# Tuning a nanobody against a PqqD family protein

An asparagine in a short loop, between a strand and a helix, is the landmark of this binding site, where it forms hydrogen bonds with the nanobody's backbone. The target is an HPr-rel-A system PqqD family protein from Bacteroidota, or possibly one domain of it.

Target sequence: MTRIKKNIAISDSGFVFDPGTGDSYSLNPTGLEIVQLIKSGKDFQQVLAEMSIKYEVDPESFERYYYDFTTTLKQLRLTESDGED

Starting nanobody: EVQLVESGGGVVQPGRSLRLSCAASGFTFSFYRMHWVRQAPGKGLEWIGNIGNVDNIYYNPSLKSLVTISRDDSTNTLYLQMNSLRAEDTAIYYCARSDDEKPIIFLPRDLDSWGKGTLVTVSS

This is the structural model for those sequences.
Amino acid sequence: MTRIKKNIAISDSGFVFDPGTGDSYSLNPTGLEIVQLIKSGKDFQQVLAEMSIKYEVDPESFERYYYDFTTTLKQLRLTESDGED
Amino acid sequence: EVQLVESGGGVVQPGRSLRLSCAASGFTFSFYRMHWVRQAPGKGLEWIGNIGNVDNIYYNPSLKSLVTISRDDSTNTLYLQMNSLRAEDTAIYYCARSDDEKPIIFLPRDLDSWGKGTLVTVSS
């Protein structure tokens, strides 16, 4: 389960700041929505369900997009380690 | 060839306003997210903000109250309005573009095309 580090600053406008590294990032609108759901404690199935209410979503395509996005968040060191690595 | 050309820089007095322009060519401007970045003398790059294809606009929180970003897709032009300029706003201002399909990008490293910049000097 993906969790965002508690010290990461994320604005409602999609700006992201990591005070531990000094690095900055920008989220597109879809990325911001997914991150906000992840921060509220949602797992993949819950994120898919909420996105499907708002959008016409192909579940298989969304799963690939979500996996690629959350893998990127991990590579950028924006997620908590949960013993996976 | 992708080209981004900034203009509107110069010497301005503290407290004044300035509008910068970025003329884009060589790509379908409306398909890309456009950014403003600046570099003060002796400092690193500072991201100012961006604007997407549907006029959704994101700002660096530390600059949000000082700047306004807009775009005109009919003239392929990106704008930066800066108000109440201070000496610390002296910098080279660049426009750049990014792929709006990526859900997260590293700033400024993931900006894939850059203009040459326009110098703004705030001096009394």

All structures here are computed, and each change's effect is inferred from the predicted interface rather than measured. Residues are numbered sequentially along each chain, not by an antibody scheme.

At the start, the binder's CDR3 runs along the target from Asp23 to Asn28 and reaches the helical residues Tyr65, Phe69 and Leu76. CDR2 and the framework cover target Ser13 to Phe15. Every change is made in the binder, on the running best.

## 1. Tyr58→Trp

Tyr58, in CDR2, rests against target Ser13 and Gly14. The prediction for the Tyr58→Trp variant is that the change is inconsequential. Tryptophan meets the same residues, so its larger ring seems to add little. The starting design remains the running best.

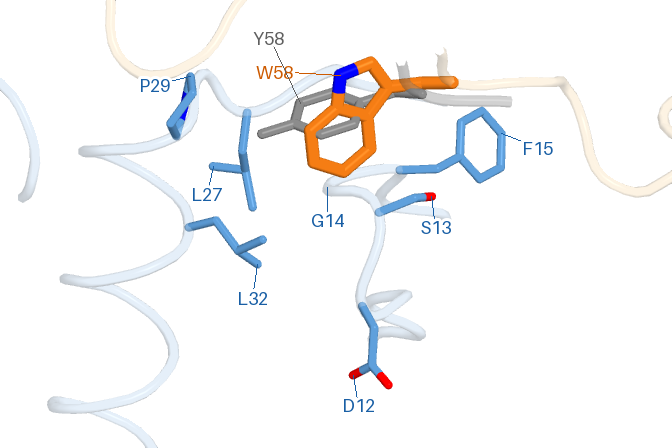
Tyr58→Trp near target Ser13, Gly14 and Phe15, with the old side chain gray, the new one orange and target residues blue. These views use one predicted model apiece and draw its polar contacts as dashes; the text goes by what most predictions agree on, which may be fewer bonds.

## 2. Phe106→Gln

Phe106, in CDR3, lies against target Asp23 and Tyr25. The Phe106→Gln variant is predicted to be a far better binder than the running best, and it is carried forward.

Glutamine keeps the Tyr25 contact and gives up Asp23, while binder Tyr58 loses target Gly14. A polar amide may suit a spot beside an acidic residue better than a phenyl ring does, though the contacts alone do not explain the gain.

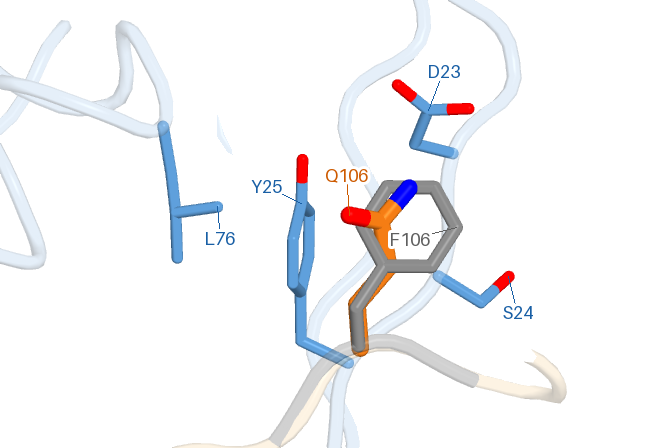
Phe106→Gln beside target Asp23, Ser24, Tyr25 and Leu76.

## 3. Pro103→Gly

Pro103, in CDR3, sits against target Tyr65 and Phe69 and shares a backbone hydrogen bond with Asn28. Modelled on the target, Pro103→Gly is a probable large impairment, and it is dropped. No reliable bound arrangement emerges. Glycine removes the ring and frees the backbone, which probably costs both packing and loop shape.

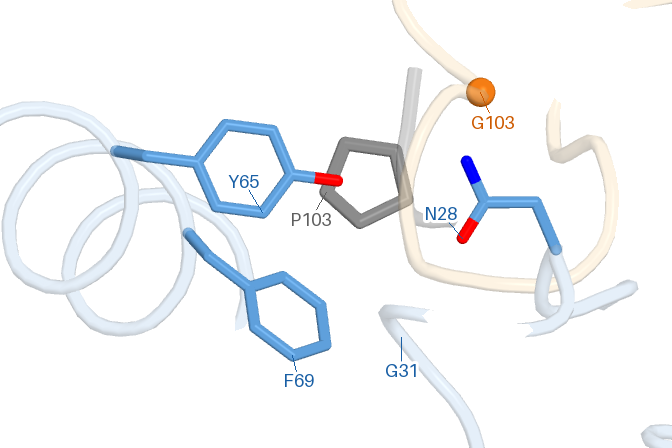
Pro103→Gly laid onto the earlier design's pose, with target Asn28, Tyr65 and Phe69.

## 4. Ile104→Ser

Ile104, in CDR3, reaches into a hydrophobic patch of target Tyr25, Leu27, Phe69 and Leu76. If the binder takes on Ile104→Ser, its engagement is expected to be severely impaired. The complex becomes uncertain, plausibly because a small hydroxyl side chain cannot cover so much nonpolar surface. Isoleucine stays.

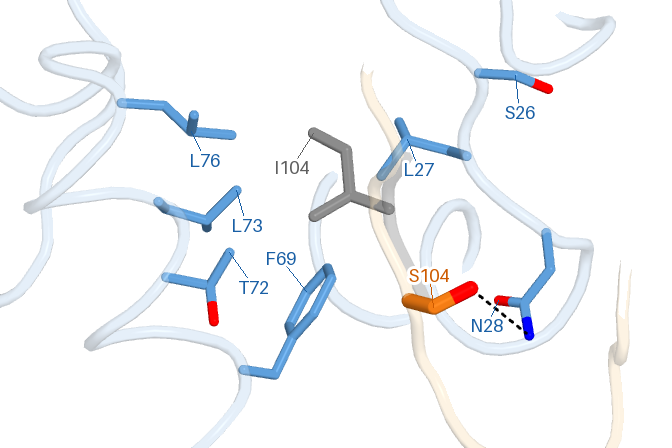
Ile104→Ser among target Leu27, Phe69, Leu73 and Leu76.

## 5. Pro103→Asp

Pro103→Asp puts a carboxylate where the proline ring meets target Tyr65 and Phe69. The computed verdict is strongly detrimental, so proline is retained.

Aspartate preserves those contacts and the backbone bond to target Asn28, and even adds hydrogen bonds to Asn28 and Tyr65. These probably cannot repay the cost of losing a rigid ring and partly burying a charge. Extra hydrogen bonds need not make a better interface.

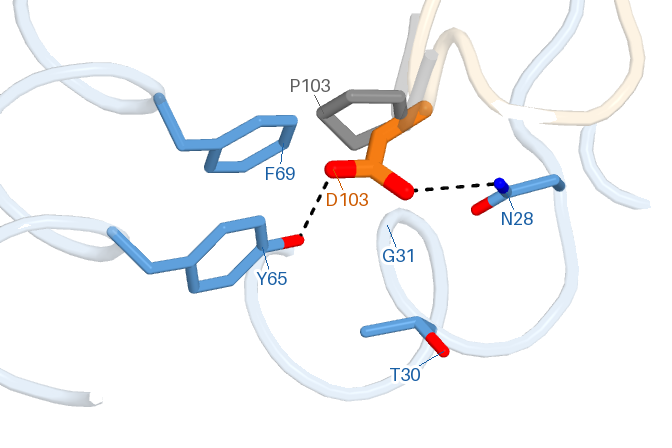
Pro103→Asp with target Asn28, Thr30, Tyr65 and Phe69.

## 6. Lys102→Met

Lys102, in CDR3, bonds to target Asn28 through its backbone. The Lys102→Met variant is modelled as a better binder and becomes the running best. Methionine keeps that hydrogen bond and gains no contact, so the cause is unclear. Removing the charge may help indirectly, perhaps through the loop's conformation.

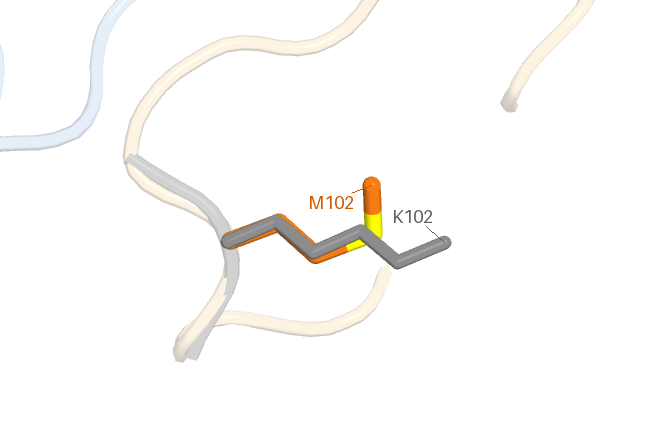
Lys102→Met, with no target residue close enough to be drawn.

## 7. Arg33→Lys

Arg33, in CDR1, only grazes target Asn28 and Pro29. For Arg33→Lys, the prediction points to a large impairment, and arginine is kept.

Lysine just brushes target Ser26, but CDR2 suffers. Binder Asn50 loses its hydrogen bond to Ser26, while binder Asn56 and Tyr58 come away from target Pro29 and Asn28, respectively. Arginine's broad guanidinium group may organize these neighbours in a way that charge alone cannot.

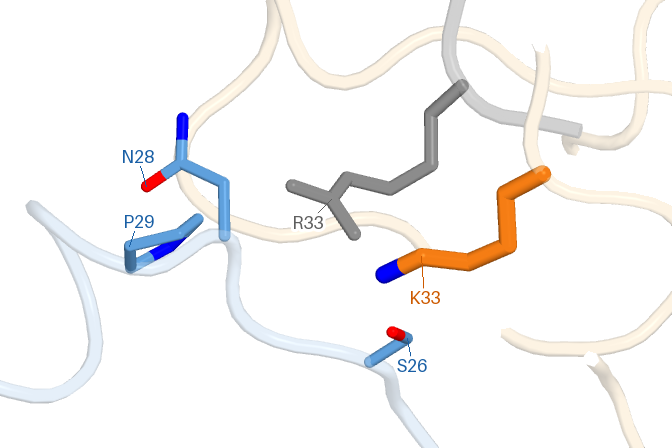
Arg33→Lys near target Ser26, Asn28 and Pro29.

## 8. Glu101→Gln

Glu101, in CDR3, makes only glancing contact with target Asn28 and Tyr65. With Glu101→Gln, predicted engagement falls sharply, and the variant is set aside. The binder can no longer be placed with confidence. Such light contacts do not explain this, though the negative charge might help support the loop.

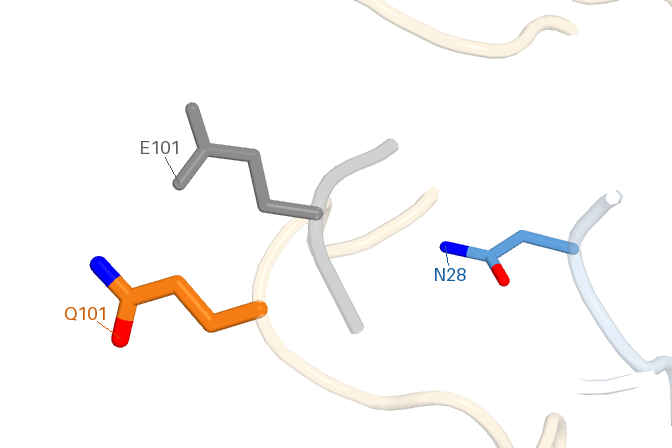
Glu101→Gln overlaid on the earlier design's pose, beside target Asn28.

## 9. Pro103→Val

Pro103→Val offers target Tyr65 and Phe69 a nonpolar side chain similar in size to the ring they contact. The variant is computed to be highly detrimental and is discarded. It yields no dependable binding geometry, which suggests that hydrophobicity is not enough and that proline's backbone constraint matters.

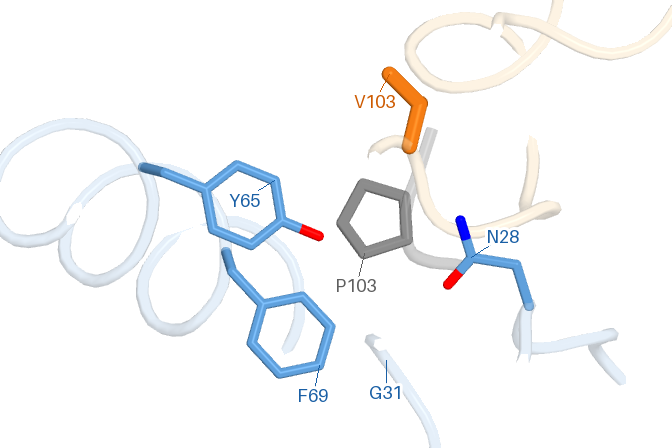
Pro103→Val facing target Asn28, Gly31, Tyr65 and Phe69.

## 10. Pro103→Asn

Pro103→Asn brings a neutral amide to proline's place beside target Asn28, Tyr65 and Phe69. This variant is predicted to bind far worse than the running best, which stands. Its position on the target is unresolved. Since asparagine is uncharged, charge alone is unlikely to account for the earlier aspartate result.

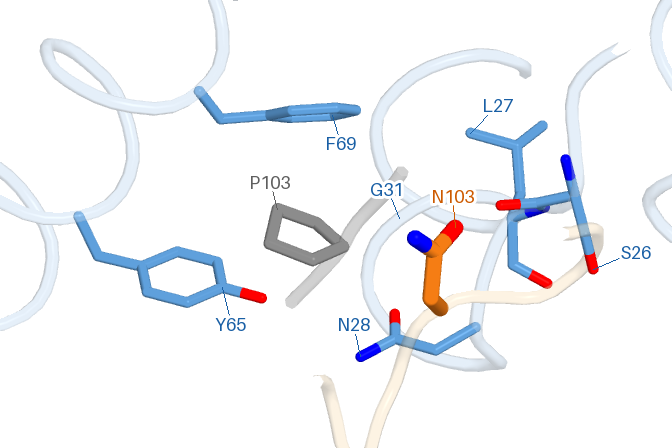
Pro103→Asn placed on the earlier design's pose, with target Asn28, Tyr65 and Phe69.

## 11. Asn56→Met

Asn56, in CDR2, leans on target Pro29 at the start of a helix. In the modelled complex, Asn56→Met is a probable major setback, and it is not adopted. Methionine still meets Pro29, but binder Tyr58 loses a contact it had with target Leu32. The longer side chain may disturb how CDR2 sits, although this modest shift hardly explains so large a drop.

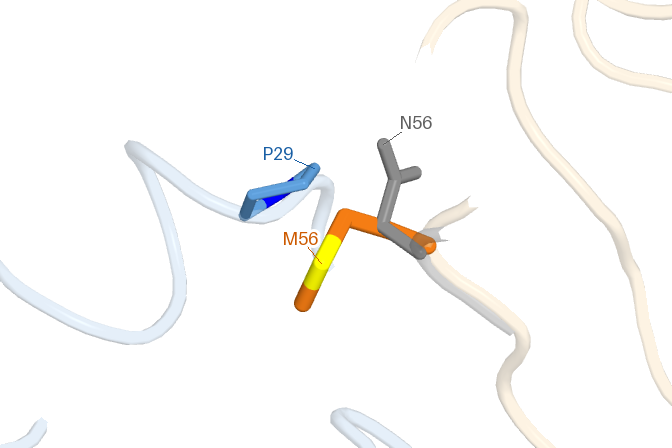
Asn56→Met next to target Pro29.

## 12. Ile104→Phe

In the running best, Ile104 nestles among target Tyr25, Leu27, Phe69, Leu73 and Leu76. If the binder adopts Ile104→Phe, its hold on the target is expected to weaken greatly. No convincing complex is found, and isoleucine remains. Together with the serine variant, this suggests that the patch selects for shape as well as hydrophobicity, with a rigid aromatic ring too bulky to fit.

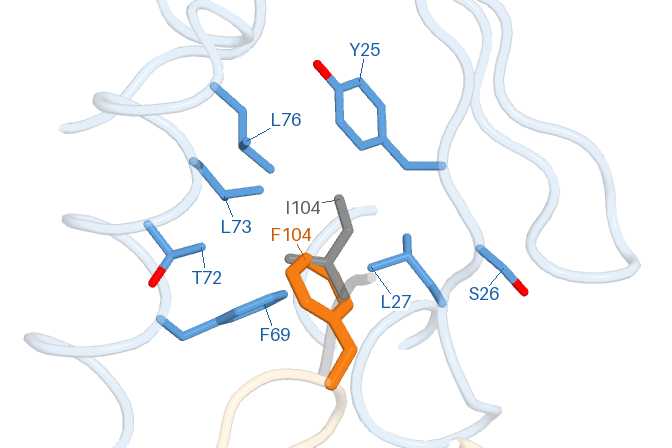
Ile104→Phe among target Tyr25, Leu27, Phe69, Leu73 and Leu76.

## 13. Asp100→Val

Asp100, in CDR3, uses its backbone to hydrogen-bond with target Asn28. The predicted verdict on Asp100→Val is severely detrimental, so aspartate stays. Valine loses the bond and only skims Asn28, and binder Tyr58 parts from target Leu32. A backbone bond can depend on the side chain, and here a branched, nonpolar one probably reshapes the loop.

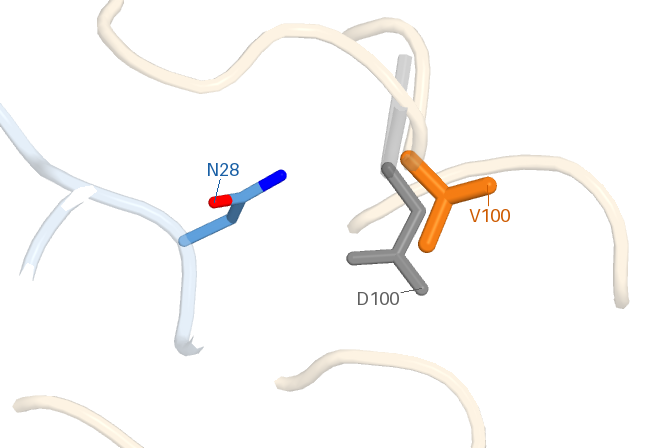
Asp100→Val beside target Asn28.

## 14. Gln106→Phe

Gln106 lies against target Tyr25, and Gln106→Phe restores the starting residue with Met102 now in place. The variant is computed to be a far worse binder than the running best, and its placement is unreliable. Glutamine is kept, and the preference for it holds with either lysine or methionine at binder position 102.

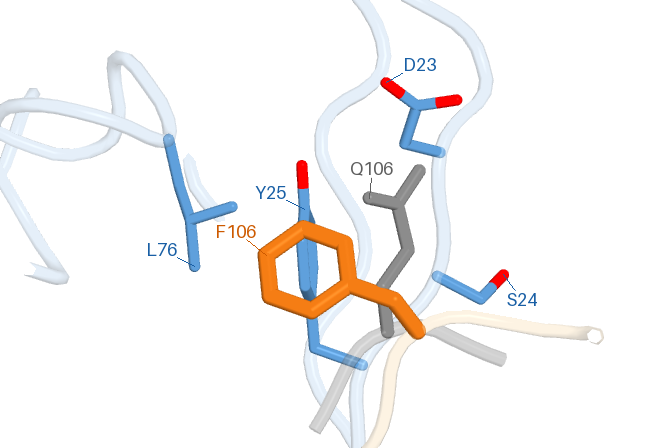
Gln106→Phe laid onto the earlier design's pose, with target Asp23, Tyr25 and Leu76.

## 15. Leu107→Gln

Leu107, in CDR3, covers target Phe15, Ser24, Tyr25 and Ser26, and its backbone pairs with that of Ser24. Leu107→Gln registers as a large predicted impairment and is rejected. The binder finds no well-defined position. An amide is probably a poor substitute for the nonpolar branch that lies over this strand and may shield its hydrogen bonds from water.

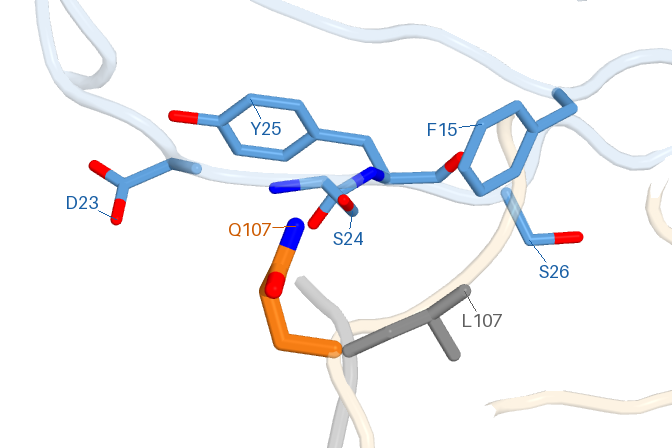
Leu107→Gln overlaid on the earlier design's pose, with target Phe15, Ser24, Tyr25 and Ser26.

## 16. Leu107→Asp

Leu107→Asp sets a short, charged side chain where leucine meets target Phe15 and Ser24 to Ser26. With this change, engagement is expected to suffer heavily, so leucine stays. The bound arrangement is again uncertain. Both polar replacements fare badly, consistent with a need for nonpolar packing here.

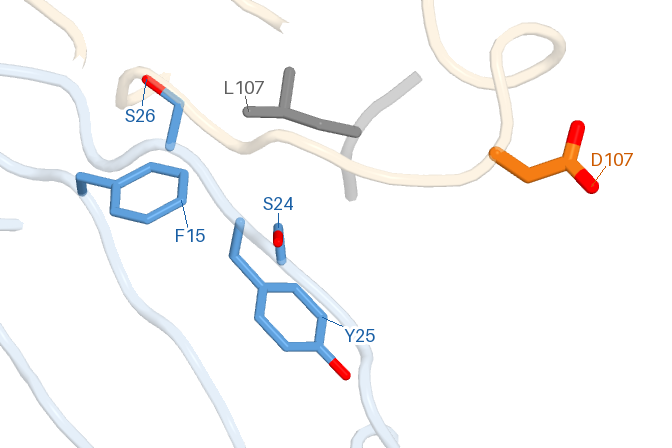
Leu107→Asp placed on the earlier design's pose, with target Phe15, Ser24, Tyr25 and Ser26.

## 17. Tyr58→Leu

In the running best, Tyr58 contacts target Ser13, Asn28, Pro29 and Leu32. The computed verdict on Tyr58→Leu is beneficial, and the change is carried forward.

Leucine settles against target Ser13, Gly14 and Ser26, although binder Tyr59 loses a backbone hydrogen bond to Ser13. A compact aliphatic side chain may fit these small residues more closely than a ring. That would agree with tryptophan offering no advantage over tyrosine earlier.

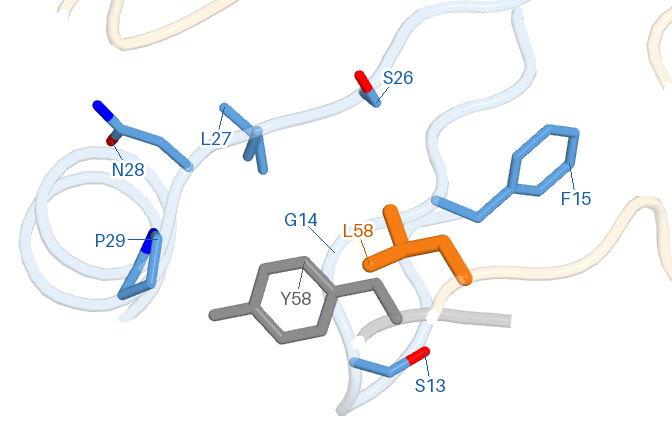
Tyr58→Leu near target Ser13, Gly14, Ser26 and Pro29.

## 18. Pro103→Glu

Pro103→Glu places a long acidic side chain where proline meets target Asn28, Tyr65 and Phe69. The variant is predicted to be a far worse binder than the running best and is not kept.

Glutamate holds the backbone bond to Asn28 and touches the same residues. However, binder Asp100 loses its own bond to Asn28, and binder Ile104 slips off target Leu73. As with the other replacements, losing proline probably unsettles the surrounding loop.

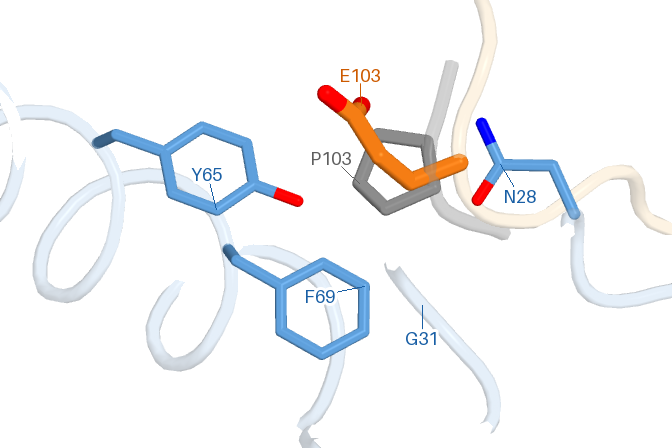
Pro103→Glu with target Asn28, Gly31, Tyr65 and Phe69.

## What this target wants from a binder

The best design overall carries Tyr58→Leu + Lys102→Met + Phe106→Gln. It is predicted to bind far better than the start, with a confidently modelled interface.

Final sequence: EVQLVESGGGVVQPGRSLRLSCAASGFTFSFYRMHWVRQAPGKGLEWIGNIGNVDNILYNPSLKSLVTISRDDSTNTLYLQMNSLRAEDTAIYYCARSDDEMPIIQLPRDLDSWGKGTLVTVSS

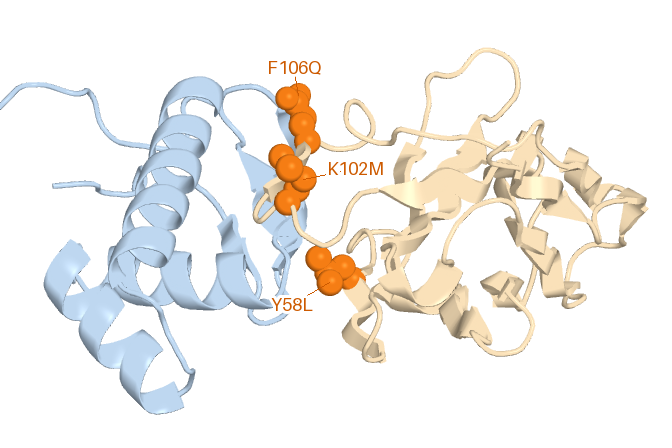
The whole final complex, with the target pale blue, the binder pale orange and side chains that differ from the start as orange spheres.

The predictions favor a CDR3 whose backbone follows the target's strand and adjoining loop. Binder Leu107 bonds to target Ser24, binder Ile105 to target Ser26, and binder Asp100, Met102 and Pro103 to target Asn28. Along this stretch, the preferred side chains are a rigid proline at 103 against target Tyr65 and Phe69, a branched aliphatic isoleucine at 104 in the hydrophobic patch, and a nonpolar leucine at 107 over the strand.

Around that core, they favor polar glutamine over phenylalanine at binder position 106, neutral methionine over lysine at 102, and leucine over an aromatic ring at 58. Binder Asn50 bonds to target Ser26, and framework Trp47 and Pro61 cover target Phe15, though no variant tests these positions.

The changes to avoid, by these predictions, are replacing binder Pro103, putting a small polar or bulky aromatic residue at 104, and making 107 polar. Binder Arg33, Asn56, Asp100 and Glu101 are also best kept, since the one replacement tried at each sharply lowers predicted binding, even where the change is conservative and the direct contact slight.